The starting design is a nanobody (VHH) that sits against a largely helical face of its target, a heavy-metal-associated domain-containing protein.

Target sequence: MTTLDIKFRYATQPSEAVLLALSGAREVYGIRRINFDREKQTVLVEYDATRLTGAVVANLLRRSGLDIVEELSLIPPPPTPAPAAPAA

Starting binder sequence: QVQLVESGGGLVQSGDSLRLSCTASGRISSFLTVGWYRQAPGKRRELVADIFVFGFINYADSVKGRFTISRDNTKDTVYLQMNSLKPEDTAVYYCNAFDLFSDREYWGKGTQVTVSS

Modelled complex:
Amino acid sequence: MTTLDIKFRYATQPSEAVLLALSGAREVYGIRRINFDREKQTVLVEYDATRLTGAVVANLLRRSGLDIVEELSLIPPPPTPAPAAPAA
Amino acid sequence: QVQLVESGGGLVQSGDSLRLSCTASGRISSFLTVGWYRQAPGKRRELVADIFVFGFINYADSVKGRFTISRDNTKDTVYLQMNSLKPEDTAVYYCNAFDLFSDREYWGKGTQVTVSS
Repeated sequence: MTTLDIKFRYATQPSEAVLLALSGAREVYGIRRINFDREKQTVLVEYDATRLTGAVVANLLRRSGLDIVEELSLIPPPPTPAPAAPAA
Repeated sequence: QVQLVESGGGLVQSGDSLRLSCTASGRISSFLTVGWYRQAPGKRRELVADIFVFGFINYADSVKGRFTISRDNTKDTVYLQMNSLKPEDTAVYYCNAFDLFSDREYWGKGTQVTVSS
């Protein structure tokens, strides 16, 4: 079983209606987790990649009423190399 | 390919009721949403009501309390009961269905609803 993550930015905070629609979609379509970061206006979706694709997930969010504006990279920037130890 | 056929439109007076029907050539339970949009002359097409496969229903604010969407999966038919009709409800009403996995949206040809004062 393959689980993948996908992250989006959205323009408008989801209404209660949007959240209820997404809850129903989670039960039916193999969405494992939907996490909102309301300060950054992002949503992270963990989904069953044997049943869904990222494009289908995006369409599901949009049709449920979430105003998706872009897909975000999940690859974190490489860690900054530790600076040379300062001459203490 | 899915075809949607609307019926039930007509000319009525303010305060009257109408029931629209939309019959699909395929199974309506296979769509993420089925529902109704409307377009008045010179205006953009707007959502009136839709129903999700898992039972969640949305209504436009302008029709809440007056319109009721329902479906009969055994007849592959979605209904819009329109009560307390107003002249501002005058529009062409379109049946719509969305297939999530094929990313296809299907539209009927529309049925005219005209509400006189």

Residues are numbered sequentially along each chain, without an antibody numbering scheme. All structures and binding effects here are computed rather than measured, so they may be mistaken.

All three binding loops take part. In CDR1, Leu32 lies against target Tyr29, Leu60 and Arg63. In CDR2, Phe54 and Phe56 cover the target helix from Ala17 to Val28, while Val53 meets target Tyr29 and Phe52 meets target Arg63 and Ser64. In CDR3, Leu100 and Phe101 share a nonpolar patch around target Tyr29 and Val56. Binder Phe98 rests on target Arg63, binder Glu105 forms a salt bridge with that arginine, and binder Asp103 hydrogen-bonds to target Asn59.

Every mutation is made in the binder, on the best design so far, called the parent.

## Variant 1

Assume Phe56 to Trp and Asn58 to Gln are introduced in CDR2. Is binding predicted to drop?

Prediction: Yes, it is predicted to drop. In the parent, Phe56 covers target Ala17, Leu20 and Ala21, while Asn58 only grazes that Ala17. Both replacements are larger and may fit poorly, but the variant has no reliable pose, and neither mutation can be singled out.

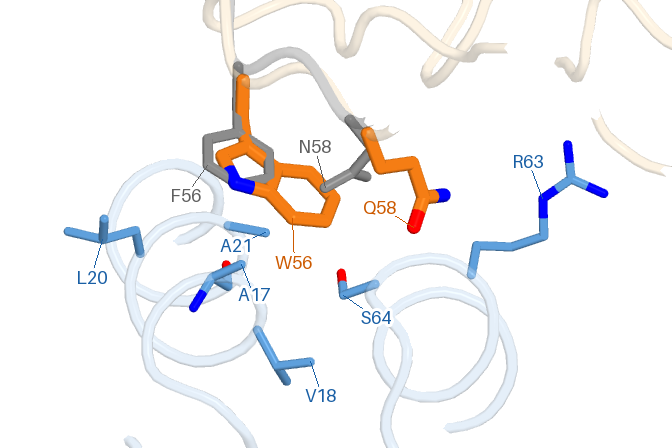
Phe56 to Trp and Asn58 to Gln near target Ala17, Leu20 and Ala21, with old side chains gray, new ones orange and target residues blue. These views use one predicted model apiece and draw its polar contacts as dashes; a bond that most other predictions lack is treated as absent in the text.

## Variant 2

If we introduce Leu32 to Phe in CDR1, should we expect the binder to improve?

Prediction: Yes, improvement is expected. The ring keeps leucine's contacts with target Tyr29, Leu60 and Arg63 and also reaches Ala25, while binder Phe52 gains target Ala21. The larger nonpolar side chain probably fills this space more completely. This variant becomes the parent.

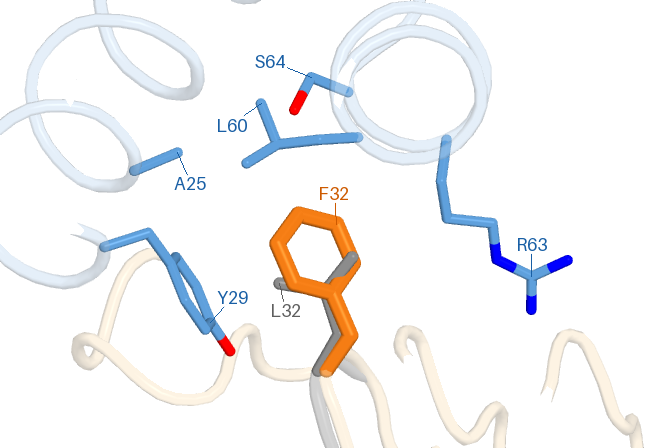
Leu32 to Phe among target Ala25, Tyr29, Leu60 and Arg63.

## Variant 3

Relative to the parent, would Leu100 to Ser in CDR3 be expected to raise or lower binding?

Prediction: Lower it, most likely, and by a lot. Leu100 nestles among target Tyr29, Val56, Asn59 and Leu60. With serine, the binder cannot be placed with confidence. A small polar side chain presumably leaves this mostly hydrophobic patch uncovered.

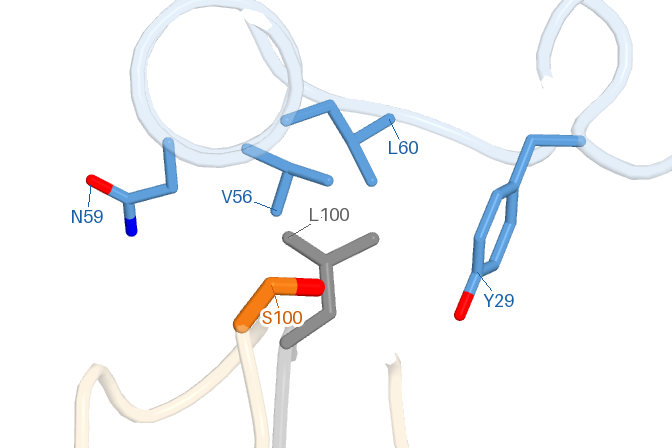
Leu100 to Ser beside target Tyr29, Val56, Asn59 and Leu60.

## Variant 4

Suppose CDR3 receives Phe98 to Tyr. Is binding predicted to drop?

Prediction: No, it is predicted to rise. Both rings lie against target Arg63, a common pairing of aromatic and cationic groups. The added hydroxyl shows no new bond, and binder Asp103 loses its hydrogen bond to target Asn59, so the contacts do not explain the gain. Tyr98 joins Phe32 in the parent.

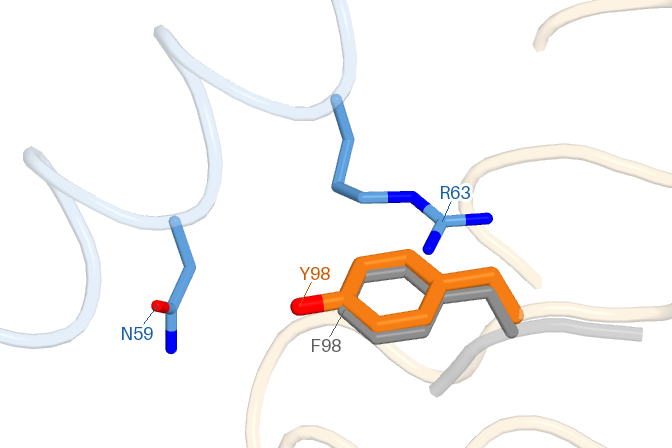
Phe98 to Tyr beside target Asn59 and Arg63.

## Variant 5

If we change Tyr98 to His, should we expect a better binder?

Prediction: No, expect a steep decline. Histidine still touches target Arg63 and even adds a hydrogen bond to it. Its smaller, more polar ring may be a poorer partner for arginine's flat, charged end, a loss that the bond apparently cannot repay.

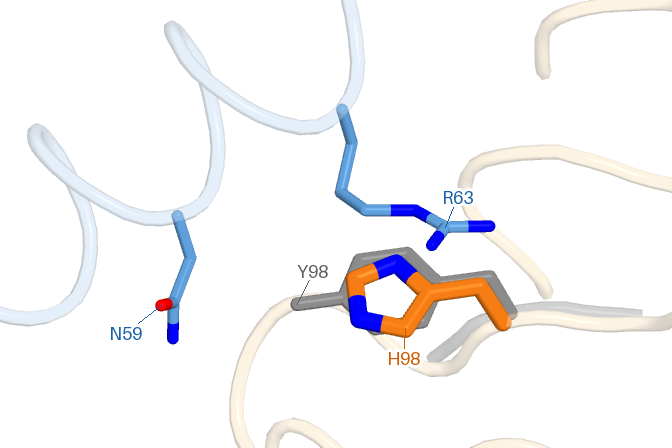
Tyr98 to His near target Asn59 and Arg63.

## Variant 6

Would Tyr98 to Arg be expected to raise or lower binding relative to the parent?

Prediction: Most likely lower it sharply. The aromatic ring on target Arg63 is gone, and no dependable pose emerges. Repulsion between the two arginines could add to the cost of losing the ring.

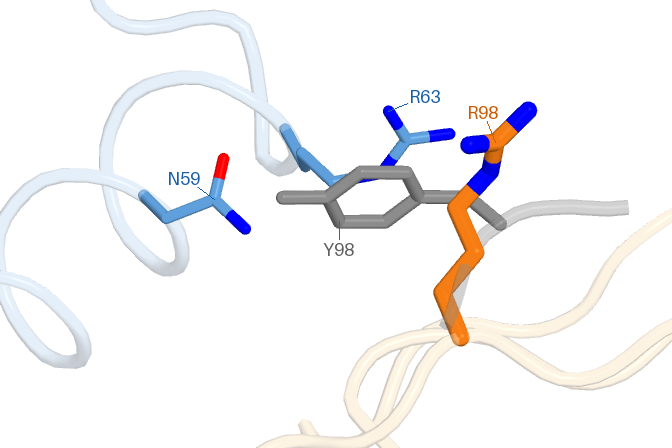
Tyr98 to Arg with target Asn59 and Arg63.

## Variant 7

Assume Leu100 to Tyr is introduced. Is binding predicted to fall?

Prediction: Yes, a large fall is predicted. Tyrosine keeps target Val56 and Leu60 but trades Tyr29 and Asn59 for Val28 and Leu52. Binder Phe32 and Val53 also lose target Tyr29. The bulky ring seems to disturb the surrounding packing, outweighing new hydrogen bonds from binder Thr33 and Asn96 to target Arg63.

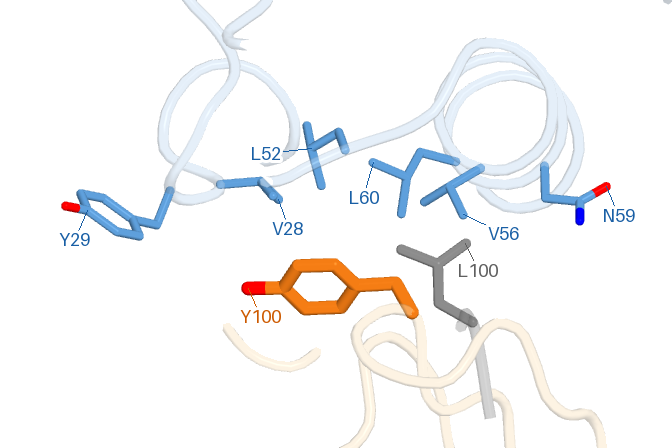
Leu100 to Tyr among target Val28, Tyr29, Leu52, Val56 and Leu60.

## Variant 8

If we combine Tyr98 to Trp with Leu100 to Met, should we expect improvement?

Prediction: No, expect a large decline. Tryptophan spreads from target Arg63 onto Val56, Asn59 and Leu60, while methionine gives up the last two and reaches target Leu52. Binder Phe32 loses target Ala25 and Arg63. Crowding is a plausible cause, though this pair does not reveal each mutation's share.

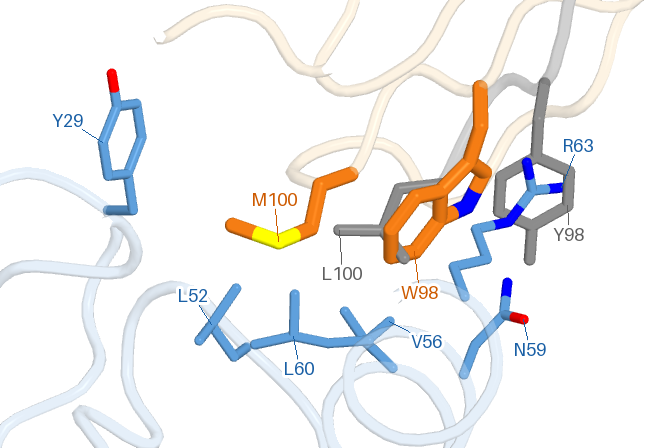
Tyr98 to Trp and Leu100 to Met against target Tyr29, Leu52, Val56, Leu60 and Arg63.

## Variant 9

Compared with the parent, would Asn96 to Arg in CDR3 be expected to strengthen or weaken binding?

Prediction: Weaken it greatly, most likely. Asn96 only brushes target Arg63, whereas arginine brings a second positive charge close to it. Electrostatic repulsion is the likely explanation.

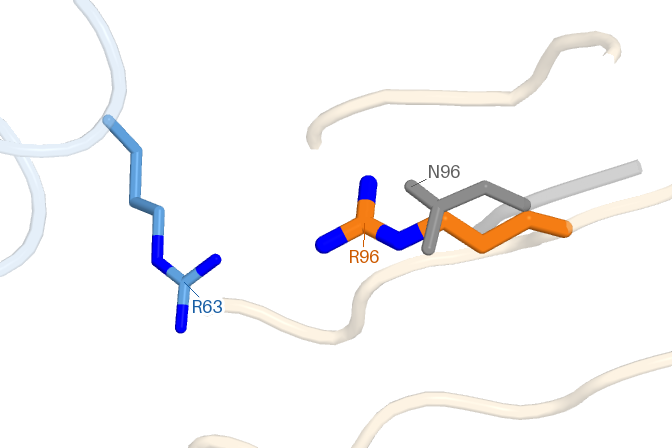
Asn96 to Arg next to target Arg63.

## Variant 10

Suppose the mutation is Leu100 to Glu. Is binding predicted to drop?

Prediction: Yes, it is predicted to drop steeply. Leucine's contacts with target Tyr29, Val56 and Leu60 are hydrophobic, and burying a carboxylate there would probably cost it favorable contact with water. The variant yields no trustworthy pose to confirm this.

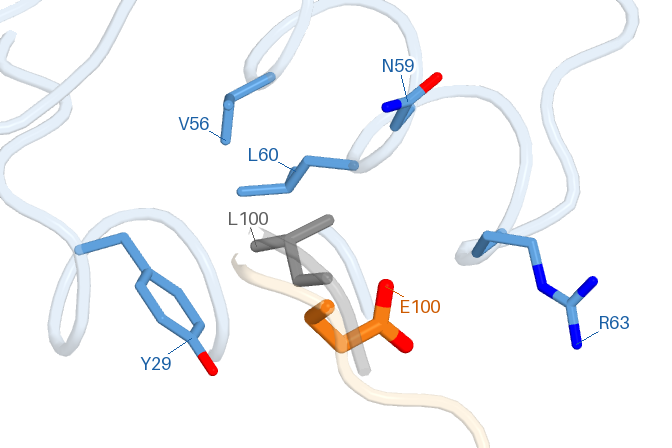
Leu100 to Glu, laid onto the parent's pose, near target Tyr29, Val56, Leu60 and Arg63.

## Variant 11

If we introduce Val53 to Ile and Phe54 to Tyr in CDR2, should we expect the binder to improve?

Prediction: No, expect no meaningful change. Isoleucine meets target Tyr29 as valine does. Tyrosine stays on target Gly24, Ala25 and Val28 and hydrogen-bonds to the backbone of Ala21. Elsewhere, target Arg63 gains hydrogen bonds, but binder Phe32 loses target Ala25 and binder Leu100 loses target Tyr29. These shifts may cancel, and the parent is kept.

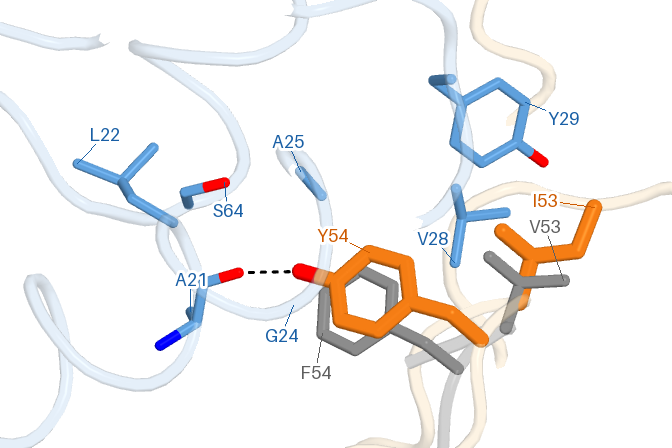
Val53 to Ile and Phe54 to Tyr along target Ala21, Gly24, Ala25, Val28 and Tyr29.

## Variant 12

Relative to the parent, would Tyr98 to Gln be expected to raise or lower binding?

Prediction: Lower it substantially, most likely. Glutamine can form hydrogen bonds but has no aromatic face to offer target Arg63. Its placement is uncertain, but the result again suggests that the ring matters.

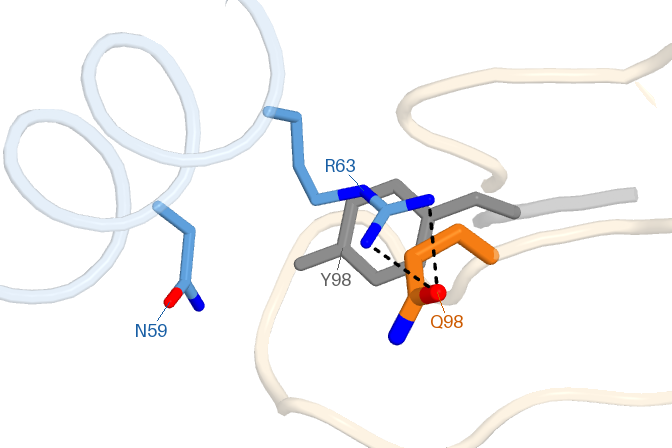
Tyr98 to Gln beside target Asn59 and Arg63.

## Variant 13

Assume Tyr98 to Thr and Phe101 to Trp are introduced together in CDR3. Is binding predicted to drop?

Prediction: Yes, a severe drop is predicted. Threonine removes the ring from target Arg63, while tryptophan enlarges the one facing target Tyr29, Leu52 and Val56. No convincing pose results. Losing Tyr98 could be enough, so the effect of Trp101 remains unknown.

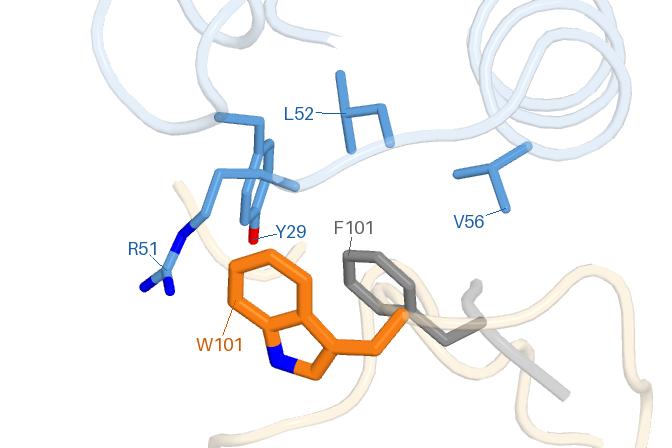
Phe101 to Trp near target Tyr29, Arg51, Leu52 and Val56.

## Variant 14

If we pair Val53 to Asn with Asn58 to Met in CDR2, should we expect a better binder?

Prediction: Yes, improvement is expected. Asn53 replaces a nonpolar contact with a hydrogen bond to target Tyr29. Met58 settles onto target Ala17 and Val18, a nonpolar spot that the shorter asparagine hardly reaches. Binder Thr33 and Asn96 also gain hydrogen bonds to target Arg63. Either mutation or both could be responsible, and both pass into the new parent.

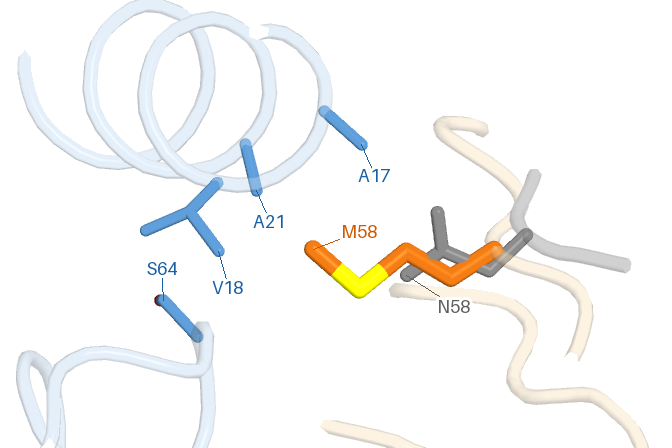
Asn58 to Met beside target Ala17, Val18, Ala21 and Ser64.

## Variant 15

Would Asn53 to Phe in CDR2, together with Asp103 to His in CDR3, be expected to raise or lower binding?

Prediction: Most likely lower it by a wide margin. Phe53 gives up the hydrogen bond to target Tyr29 and moves onto target Val28, which binder Phe54 loses. Binder Phe32 also loses target Ala25. His103 turns a marginal contact with target Asn59 into packing and a hydrogen bond. Disruption around CDR2 may outweigh that gain, though the mutations are not tested separately.

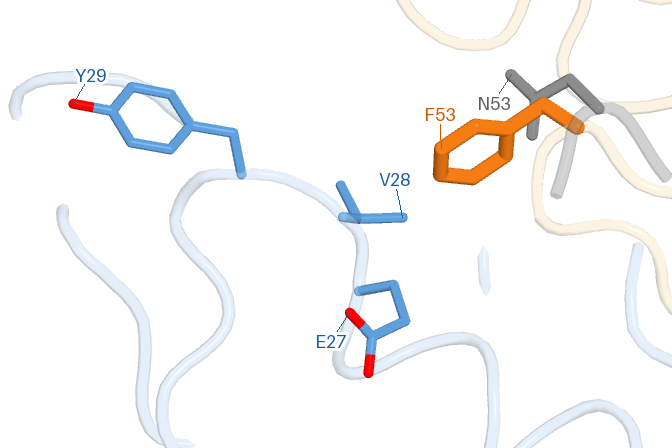
Asn53 to Phe near target Glu27, Val28 and Tyr29.

## Variant 16

Suppose Phe56 to Val in CDR2 accompanies Glu105 to Asp in CDR3. Is binding predicted to drop?

Prediction: No, it is predicted to stay level. The binder's new valine keeps target Leu20 and Ala21 but misses Ala17, and aspartate preserves the salt bridge with target Arg63. Binder Asp103 gains contact with target Asn59, while binder Thr33 and Asn96 lose their bonds to the arginine. The retained packing and charge apparently suffice, but the parent stays unchanged.

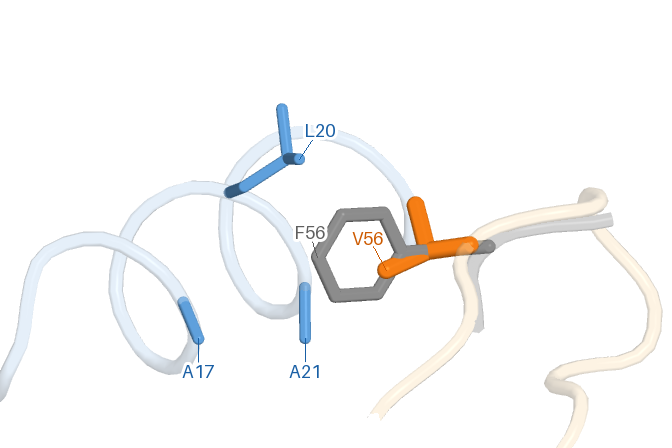
Phe56 to Val against target Ala17, Leu20 and Ala21.

## Variant 17

If we introduce Tyr98 to Trp by itself, should we expect improvement?

Prediction: No, expect a sharp decline. Tryptophan again extends beyond target Arg63 to Val56, Asn59 and Leu60, and binder Phe32 again loses target Ala25 and Arg63. Binder Met58 also loses target Ala17. The double ring touches more of the target, but seemingly at the expense of other binder residues.

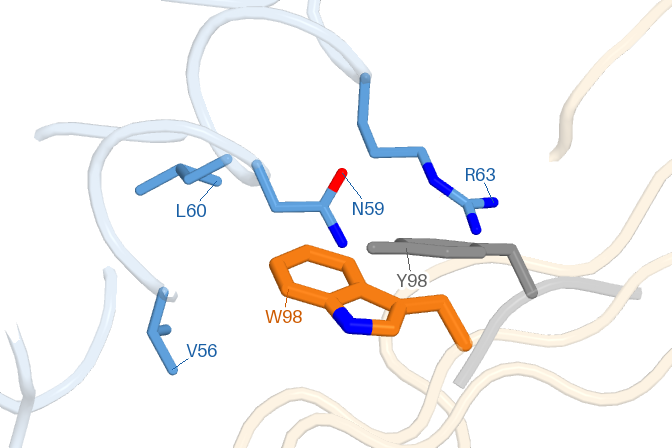
Tyr98 to Trp among target Val56, Asn59, Leu60 and Arg63.

## Variant 18

Relative to the parent, would Phe56 to Leu be expected to raise or lower binding?

Prediction: Lower it, most likely. Leucine keeps target Leu20 and Ala21 and loses Ala17. Valine does the same in variant 16 without a net penalty, so that loss alone is a poor explanation. Here binder Met58 also loses target Val18, which may matter more.

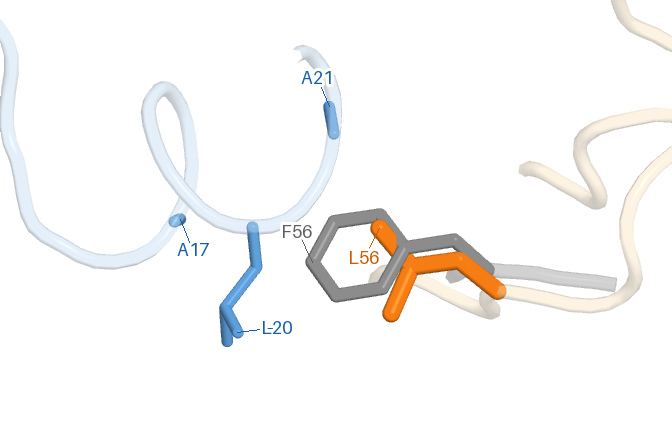
Phe56 to Leu beside target Ala17, Leu20 and Ala21.

## The resulting design

The best design overall is variant 14, which carries Leu32 to Phe, Val53 to Asn, Asn58 to Met and Phe98 to Tyr. It is predicted to bind far better than the starting design, and its interface is modelled with confidence.

Final binder sequence: QVQLVESGGGLVQSGDSLRLSCTASGRISSFFTVGWYRQAPGKRRELVADIFNFGFIMYADSVKGRFTISRDNTKDTVYLQMNSLKPEDTAVYYCNAYDLFSDREYWGKGTQVTVSS

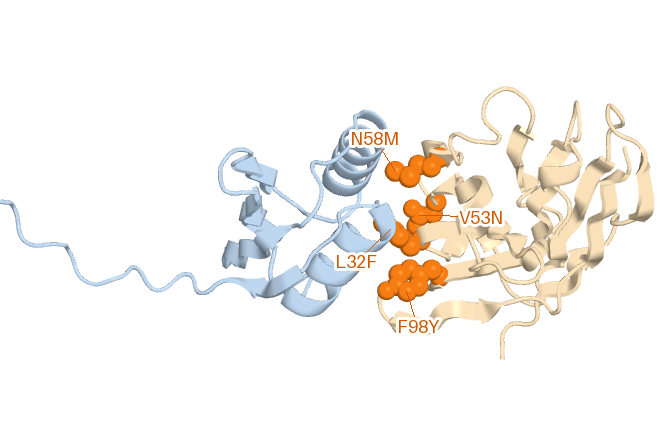
The whole final complex, with the target pale blue, the binder pale orange and side chains that differ from the start as orange spheres.

## What this target wants

The predictions favor closely fitted hydrophobic side chains around target Tyr29, Val56 and Leu60, supplied by binder Phe32, Leu100 and Phe101. Position 32 benefits from a ring, whereas position 100 does far better with leucine than with serine, glutamate or tyrosine.

At target Arg63, they favor a six-membered aromatic ring at binder position 98, preferably tyrosine. An acidic residue at 105 supplies a salt bridge. Hydrogen bonds from binder Thr33 and Asn96 are a poor guide, since they appear in both better and worse variants.

CDR2 appears more forgiving. The favored combination has a hydrogen-bonding asparagine at 53, aromatic rings at 54 and 56, and methionine at 58 reaching target Ala17 and Val18, although the benefit at 53 and 58 is seen only as a pair.

The predictions argue against positive charge beside target Arg63, small polar or charged residues on the hydrophobic patch, and oversized rings that gain contacts while their neighbors lose them.